User: The target is a DUF3052 domain-containing protein from Propioniciclava sinopodophylli.

Target sequence: MGFEPGQIIQELGWDTDVDESLRDAVMDAIDADLVEDALEAVDAVLLWWREEDGDVGDGLVDALRDLSSTGHIWLMTPKVGRDGYVEPADIAEGTATAGLVLASPASVSREWQAQRIVRPRAGKR

Starting minibinder: SESEERKRRLLEEYEEKKEEYEEALRRFREAEEEGDEDADEFERAAERAYFAELEAYQEYRRALAAQ

Computed backbone of the complex, before any changes:
Amino acid sequence: MGFEPGQIIQELGWDTDVDESLRDAVMDAIDADLVEDALEAVDAVLLWWREEDGDVGDGLVDALRDLSSTGHIWLMTPKVGRDGYVEPADIAEGTATAGLVLASPASVSREWQAQRIVRPRAGKR
Amino acid sequence: SESEERKRRLLEEYEEKKEEYEEALRRFREAEEEGDEDADEFERAAERAYFAELEAYQEYRRALAAQ
Repeated sequence: MGFEPGQIIQELGWDTDVDESLRDAVMDAIDADLVEDALEAVDAVLLWWREEDGDVGDGLVDALRDLSSTGHIWLMTPKVGRDGYVEPADIAEGTATAGLVLASPASVSREWQAQRIVRPRAGKR
Repeated sequence: SESEERKRRLLEEYEEKKEEYEEALRRFREAEEEGDEDADEFERAAERAYFAELEAYQEYRRALAAQ
């Protein structure tokens, strides 16, 4: 996931179902706690989202609020077939509606799917 | 038109991947219910099919937005 010391990572959508080992690994990698309420632009957002949380596009728009211009979102959704998983078309639709681009997924959790979501680049065709 | 034909092809590809994903998910759920020792392999197949549908839908949406 490419986290480094000194980065400010915001966590949104936390609940008791999150992957605690992944959270610990991220905090270890940045040498800091995750922040819930950002006082300054954040380098990335760790967004936990379940189907019952609503339209994923709305969650992505919320995640952009304090995200730096070079920052990105890690969208965490339950893996396929698990309670609360999000359908593929819904992720793609929500990402497009938020004006964002899906990047390659990462395999970092047994129960959660990690999707890197980035801002579009100028001149990207 | 050429643009309309491309959109039709991409929609058909998306629909095919969606059907493949639904079948893969059904097989994974059956393997879990039966306690099949290969359930993990079915899960990985369902995951691959999930991302294949996602990619196909993205291609289709990009074609819609390129107008």

Model: All structures and outcomes here are computed predictions, untested by experiment.

User: In the binder's second helix, A46 grazes target V80 and E53 rests against target P88. Does A46M with E53L improve predicted binding?

Model: No, it is a large regression. No reliable pose emerges, so neither substitution can be singled out.

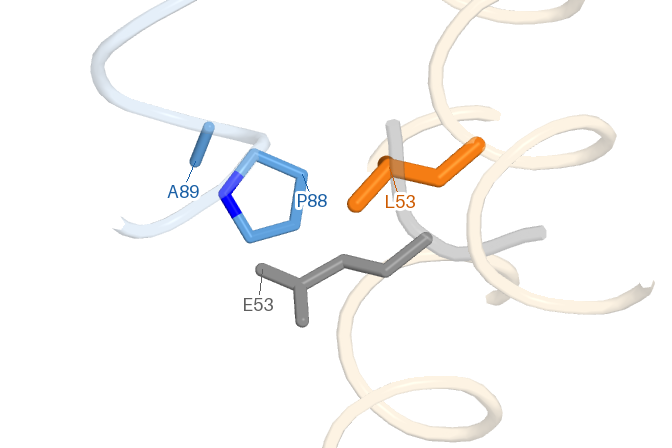
E53L near target P88 and A89, with the old side chain gray, the new one orange and target residues blue. Only one of the repeated predictions is pictured each time, with dashes for its possible hydrogen bonds; only those that persist from model to model count as bonds in the text.

User: F28, in the binder's first helix, brushes target V80. Verdict on F28Y with E53P?

Model: Very detrimental in the prediction, with no trustworthy placement. Proline may disrupt the second helix, though F28Y could also contribute.

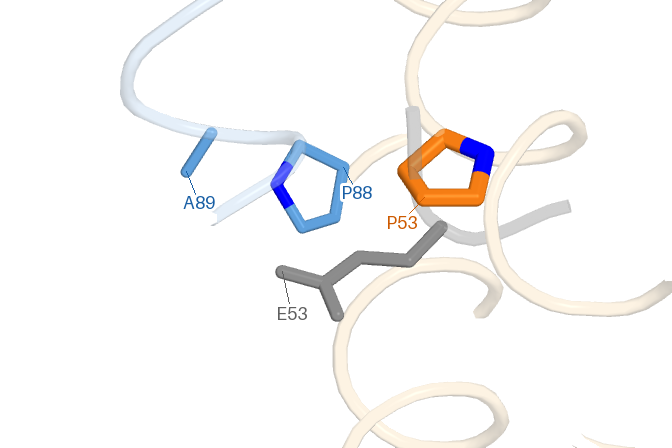
E53P near target P88 and A89.

User: Binder Y50 lies against target V80, V86, E87, P88 and Q113, hydrogen-bonding to Q113 and the V86 backbone. Binder Q58 contacts target L102. Briefly: Y50H plus Q58Y, and binding?

Model: They sharply impair predicted binding, and the pose is uncertain. A smaller ring at 50, added bulk at 58, or both could be responsible.

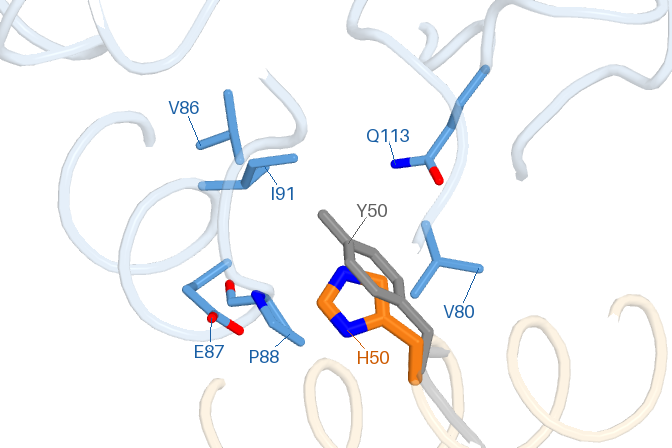
Y50H, overlaid on the earlier pose, near target V80, V86, E87, P88, I91 and Q113.

User: At those same sites, is Y50L with E53D predicted to bind more strongly or weakly than the baseline, still the starting design?

Model: Much more weakly, without a dependable pose. Leucine lacks tyrosine's flat ring and hydroxyl, which may matter against the target's loop, but E53D confounds that reading.

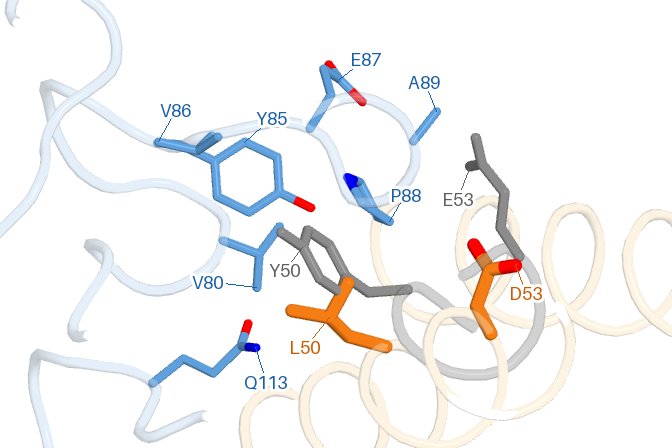
Y50L and E53D near target V80, Y85, V86, E87, P88, A89 and Q113.

User: Binder F51 sits against P105 and Q113 on the target's strands. If the baseline acquires Y50L and F51L, which way would predicted binding move?

Model: Steeply downward, most likely, with no convincing complex. Removing neighbouring aromatic rings plausibly costs too much packing.

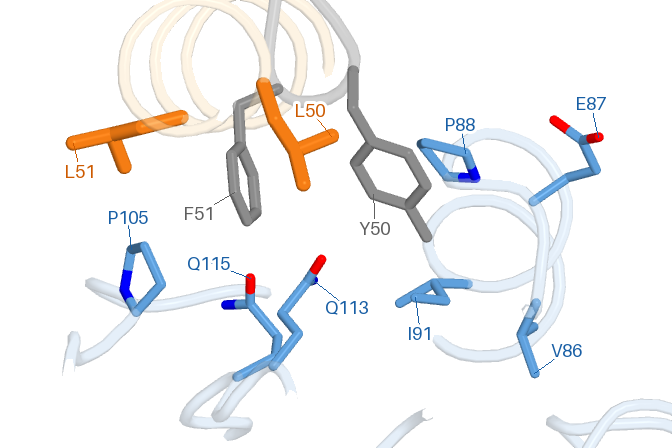
Y50L and F51L near target V86, E87, P88, I91, P105, Q113 and Q115.

User: E32, in the binder's first helix, has no lasting target contact, while Q58 meets target L102. Does E32R with Q58A improve predicted binding?

Model: Yes, and this variant becomes the baseline. R32 hydrogen-bonds to the backbone of target G81, while A58 lightly touches target A92 and L102. Arginine offers a long-reaching donor, and alanine may suit the nonpolar patch, but their contributions are inseparable.

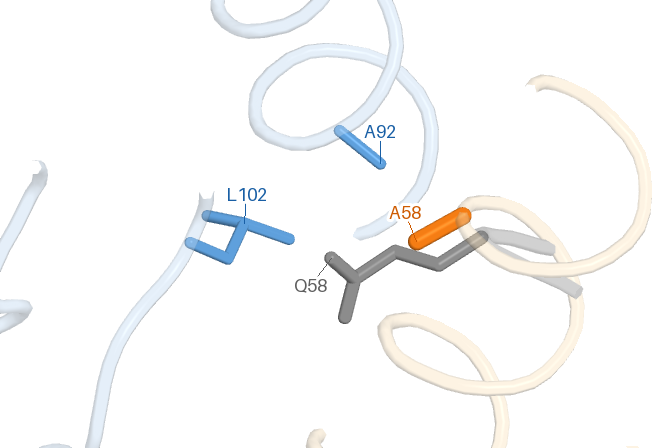
Q58A near target A92 and L102.

User: Binder E47 forms a salt bridge with target K79, and Y50 retains its loop contacts. Verdict on E47R with Y50F?

Model: Strongly detrimental, as modelled. R47 puts positive charge beside K79. F50 still packs against the loop but cannot make the hydroxyl's hydrogen bonds. Charge repulsion is a plausible cause, though not isolated.

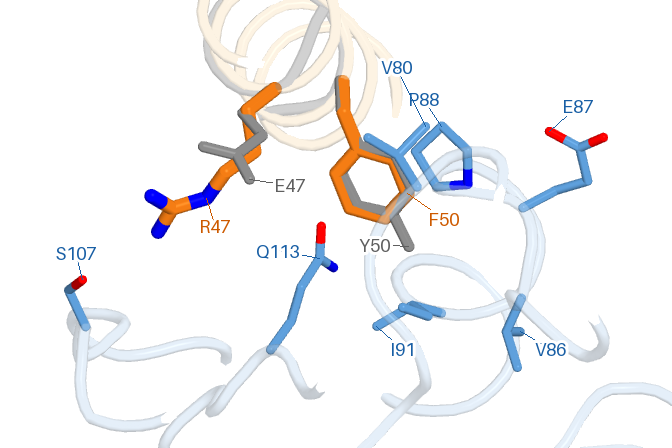
Y50F and E47R near target V80, V86, E87, P88, I91, S107 and Q113.

User: Binder L54 contacts target P88, I91, A92 and L102. Binder R61 lies against target E93 and A96, with a salt bridge to E93 and a hydrogen bond to T97. Briefly: L54A plus R61L, and binding?

Model: They improve predicted binding, and both join the baseline. A54 keeps only P88, and L61 only its packing on E93. Binder Y50 loses its hydrogen bond to target Q113, and binder Y57 loses contact with E93. These losses leave the gain unexplained.

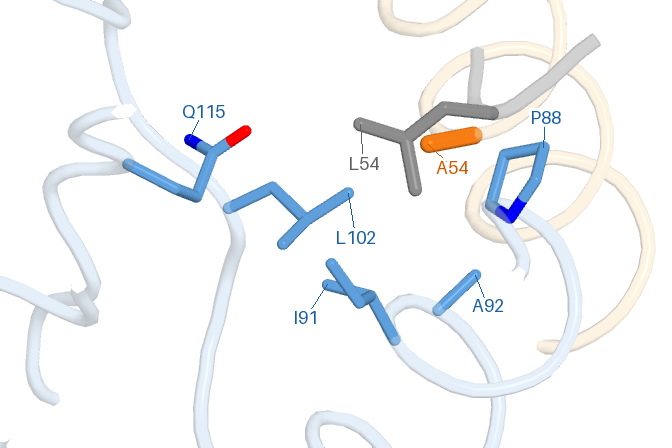
L54A near target P88, I91, A92, L102 and Q115.

User: Binder A54 now touches target P88, and E55 skims target L102. Is A54L with E55V a stronger or weaker predicted binder?

Model: Neither, about on par, so the baseline stays. L54 regains I91, A92 and L102, while V55 makes no steady contact. Binder Y50 recovers its bond to Q113, R29 bonds to target Y85, and L61 reaches A92. Position 54 seems to accept either size, unless E55V masks a difference.

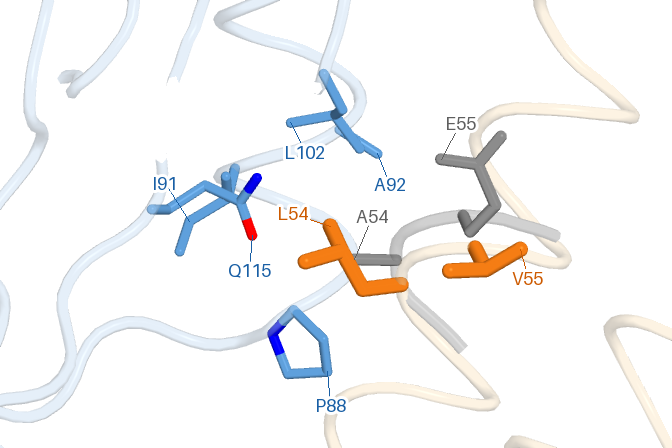
A54L and E55V near target P88, I91, A92, L102 and Q115.

User: Binder E43 pairs with target R82, and Y57 covers A89 and A92 on the target's helix. With E43H and Y57N, where would predicted binding go?

Model: Probably nowhere, so neither is kept. H43 trades the salt bridge for packing on target K79 and a hydrogen bond to the V80 backbone. N57 keeps only A92, and binder R29 again bonds to Y85. The new contacts may offset the losses.

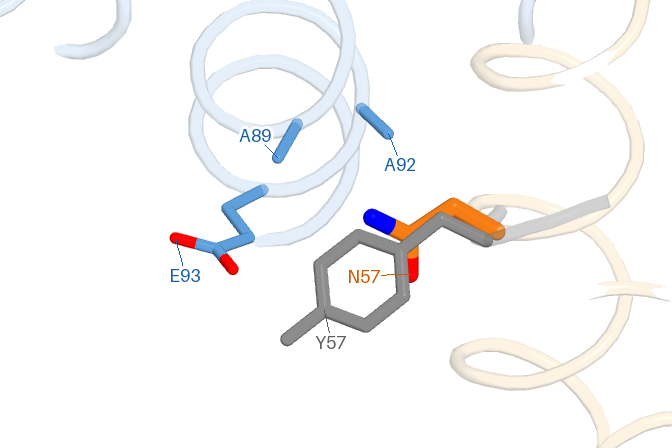
Y57N near target A89, A92 and E93.

User: Binder Y50 now contacts target V80, V86, E87, P88 and I91, still bonding to the V86 backbone, and E53 touches P88. Does Y50H with E53A improve predicted binding?

Model: No, it is neither better nor worse, and the baseline stands. H50 packs on V80 and P88 and hydrogen-bonds to both the V86 backbone and Q113, while A53 still reaches P88. Histidine can apparently serve as a polar ring here, so its earlier failure may reflect Q58Y or the different background.

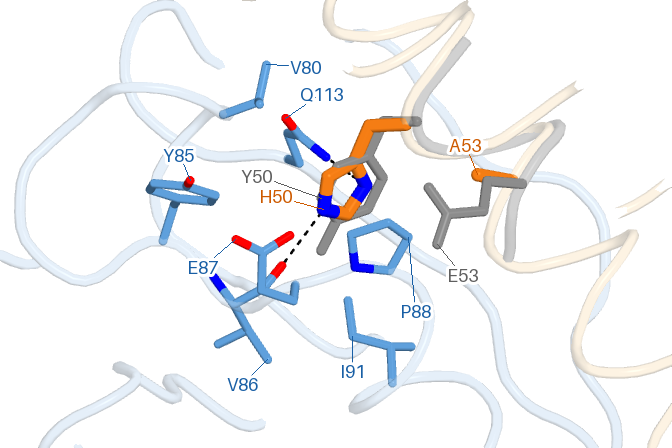
Y50H and E53A near target V80, Y85, V86, E87, P88, I91 and Q113.

User: In the binder's first helix, Y21 lies against target V80 and P88 and hydrogen-bonds to E87, while R32 bonds to the G81 backbone. Verdict on Y21Q with R32F?

Model: Severely detrimental in the prediction. Q21 bonds to target Y85 instead, and F32 has no stable partner. Binder Y14 and Y50 gain packing on target A89 and Y85, respectively, which apparently cannot replace the first helix's original hold on the loop.

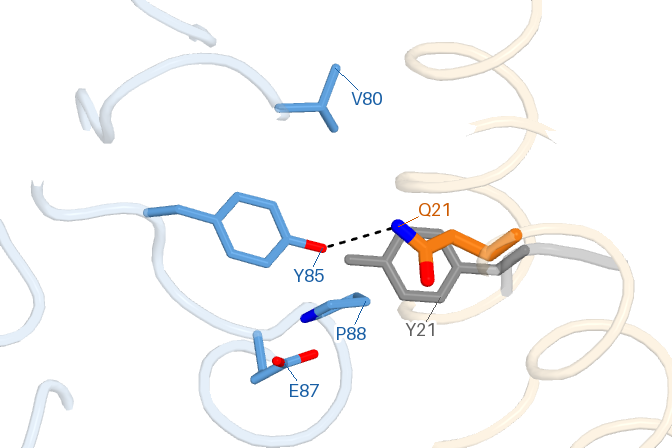
Y21Q near target V80, Y85, E87 and P88.

User: Binder R32 and E53 contact target G81 and P88, respectively. Briefly: R32S plus E53K, and binding?

Model: They greatly impair predicted binding, leaving no credible pose. Serine is probably too short to reach G81, although the charge reversal at 53 could matter too.

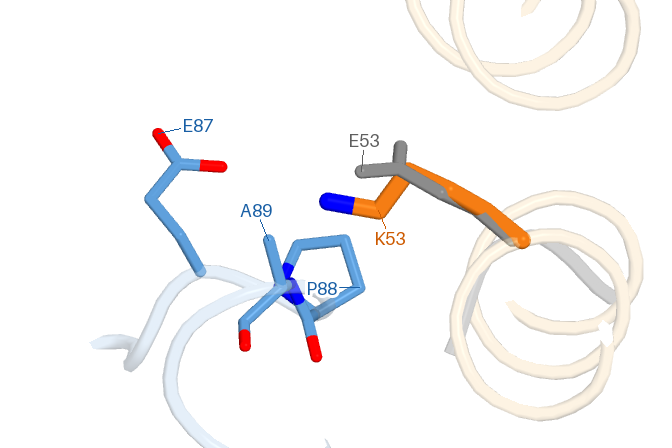
E53K, overlaid on the earlier pose, near target E87, P88 and A89.

User: Binder E43 pairs with target R82, and E47 both packs and pairs with K79. Is E43Q with E47D predicted to be stronger or weaker?

Model: Weaker. Q43 loses the salt bridge and only grazes target K79 and R110. D47 keeps its bridge but loses the packing. Binder Y21 shifts from V80 and E87 toward Y85, and R32 releases G81. The shorter acid may pull the loop contacts out of alignment, though E43Q could share the blame.

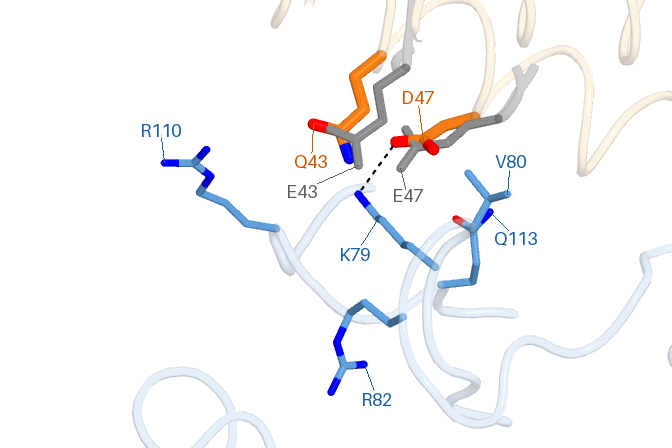
E47D and E43Q near target K79, V80, R82, R110 and Q113.

User: Binder Y50 lies along the target's loop, and L61 rests on target E93. With Y50S and L61S, which way would predicted binding move?

Model: Far downward, most likely, with the pose unresolved. Serine has a hydroxyl but little packing surface, which could hurt at either site.

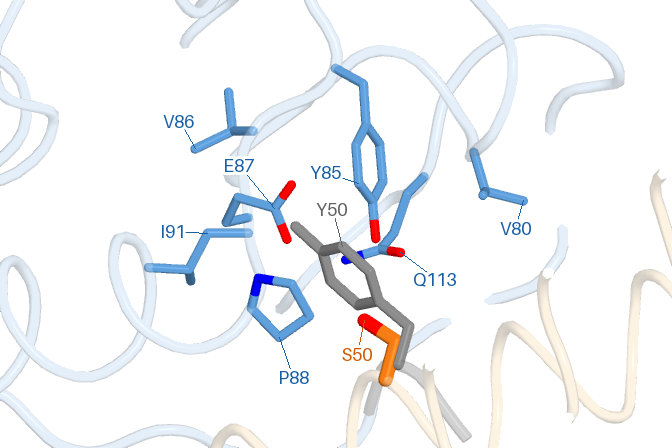
Y50S near target V80, Y85, V86, E87, P88, I91 and Q113.

User: Binder Y50 bonds to the target's V86 backbone, and both it and E53 touch P88. Does Y50F with E53D improve predicted binding?

Model: No, it is about level, so the baseline is unchanged. F50 keeps the packing without the hydrogen bond, and D53 still touches P88. The ring seems more important than the hydroxyl. This also points toward E47R and Y50L as the likelier problems in the earlier pairings, although the baseline has since changed.

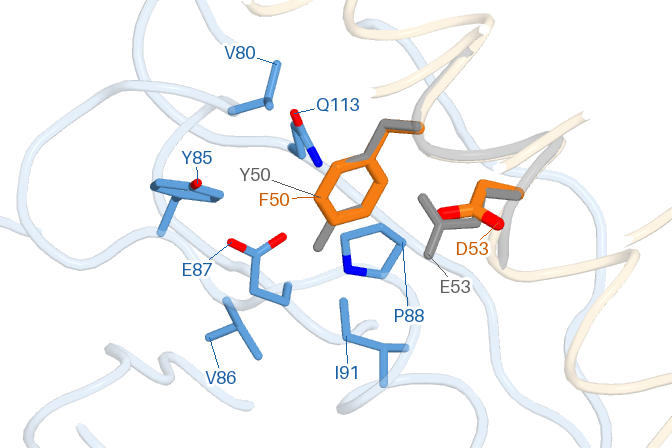
Y50F and E53D near target V80, Y85, V86, E87, P88, I91 and Q113.

User: Binder Y21 and Y50 both press on target V80 and P88. Verdict on Y21A with Y50E?

Model: Detrimental, as predicted in a different pose. A21 keeps only V80, and E50 forms a salt bridge with target R82. Losing both rings probably removes the packing that sets the binder's orientation.

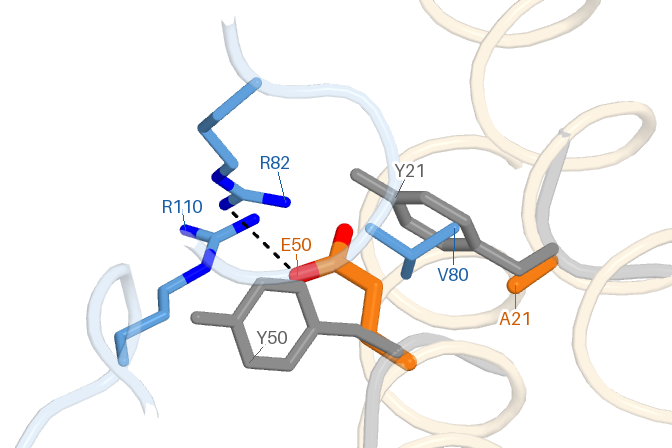
Y50E and Y21A near target V80, R82 and R110, with the old binder overlaid on the new pose.

User: Which design is best overall?

Model: The one carrying E32R, L54A, Q58A and R61L. Its predicted binding is far better than the starting design's, and its interface is modelled with confidence.

Final sequence: SESEERKRRLLEEYEEKKEEYEEALRRFREAREEGDEDADEFERAAERAYFAEAEAYAEYLRALAAQ

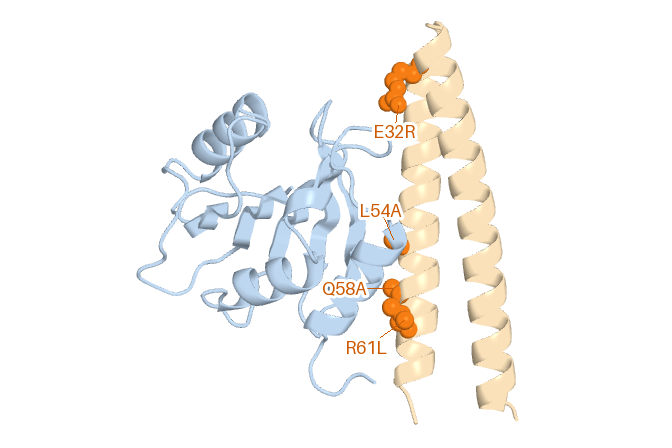
The final complex, with the target pale blue, the binder pale orange and side chains differing from the start as orange spheres.

User: What does this target want from a binder?

Model: The predictions favor a firm hold on the target's K79 to P88 stretch. Binder position 50 appears to need a ring against V80 and P88: tyrosine, phenylalanine or histidine on the final background. They also favor retaining binder Y21 against V80, E87 and P88, R32 reaching the G81 backbone, E47 paired with K79, and F51 against P105 and Q113.

Binder E43 pairs with target R82, though a variant with histidine there holds level. Positions 53, 54 and 57 appear more forgiving, and the best design has nonpolar A58 and L61 beside target L102 and E93.

The predictions discourage leucine, serine or glutamate at 50, positive charge facing K79, proline within the second helix, and replacing Y21 or R32. Every variant pairs substitutions, so these single-position preferences remain inferences.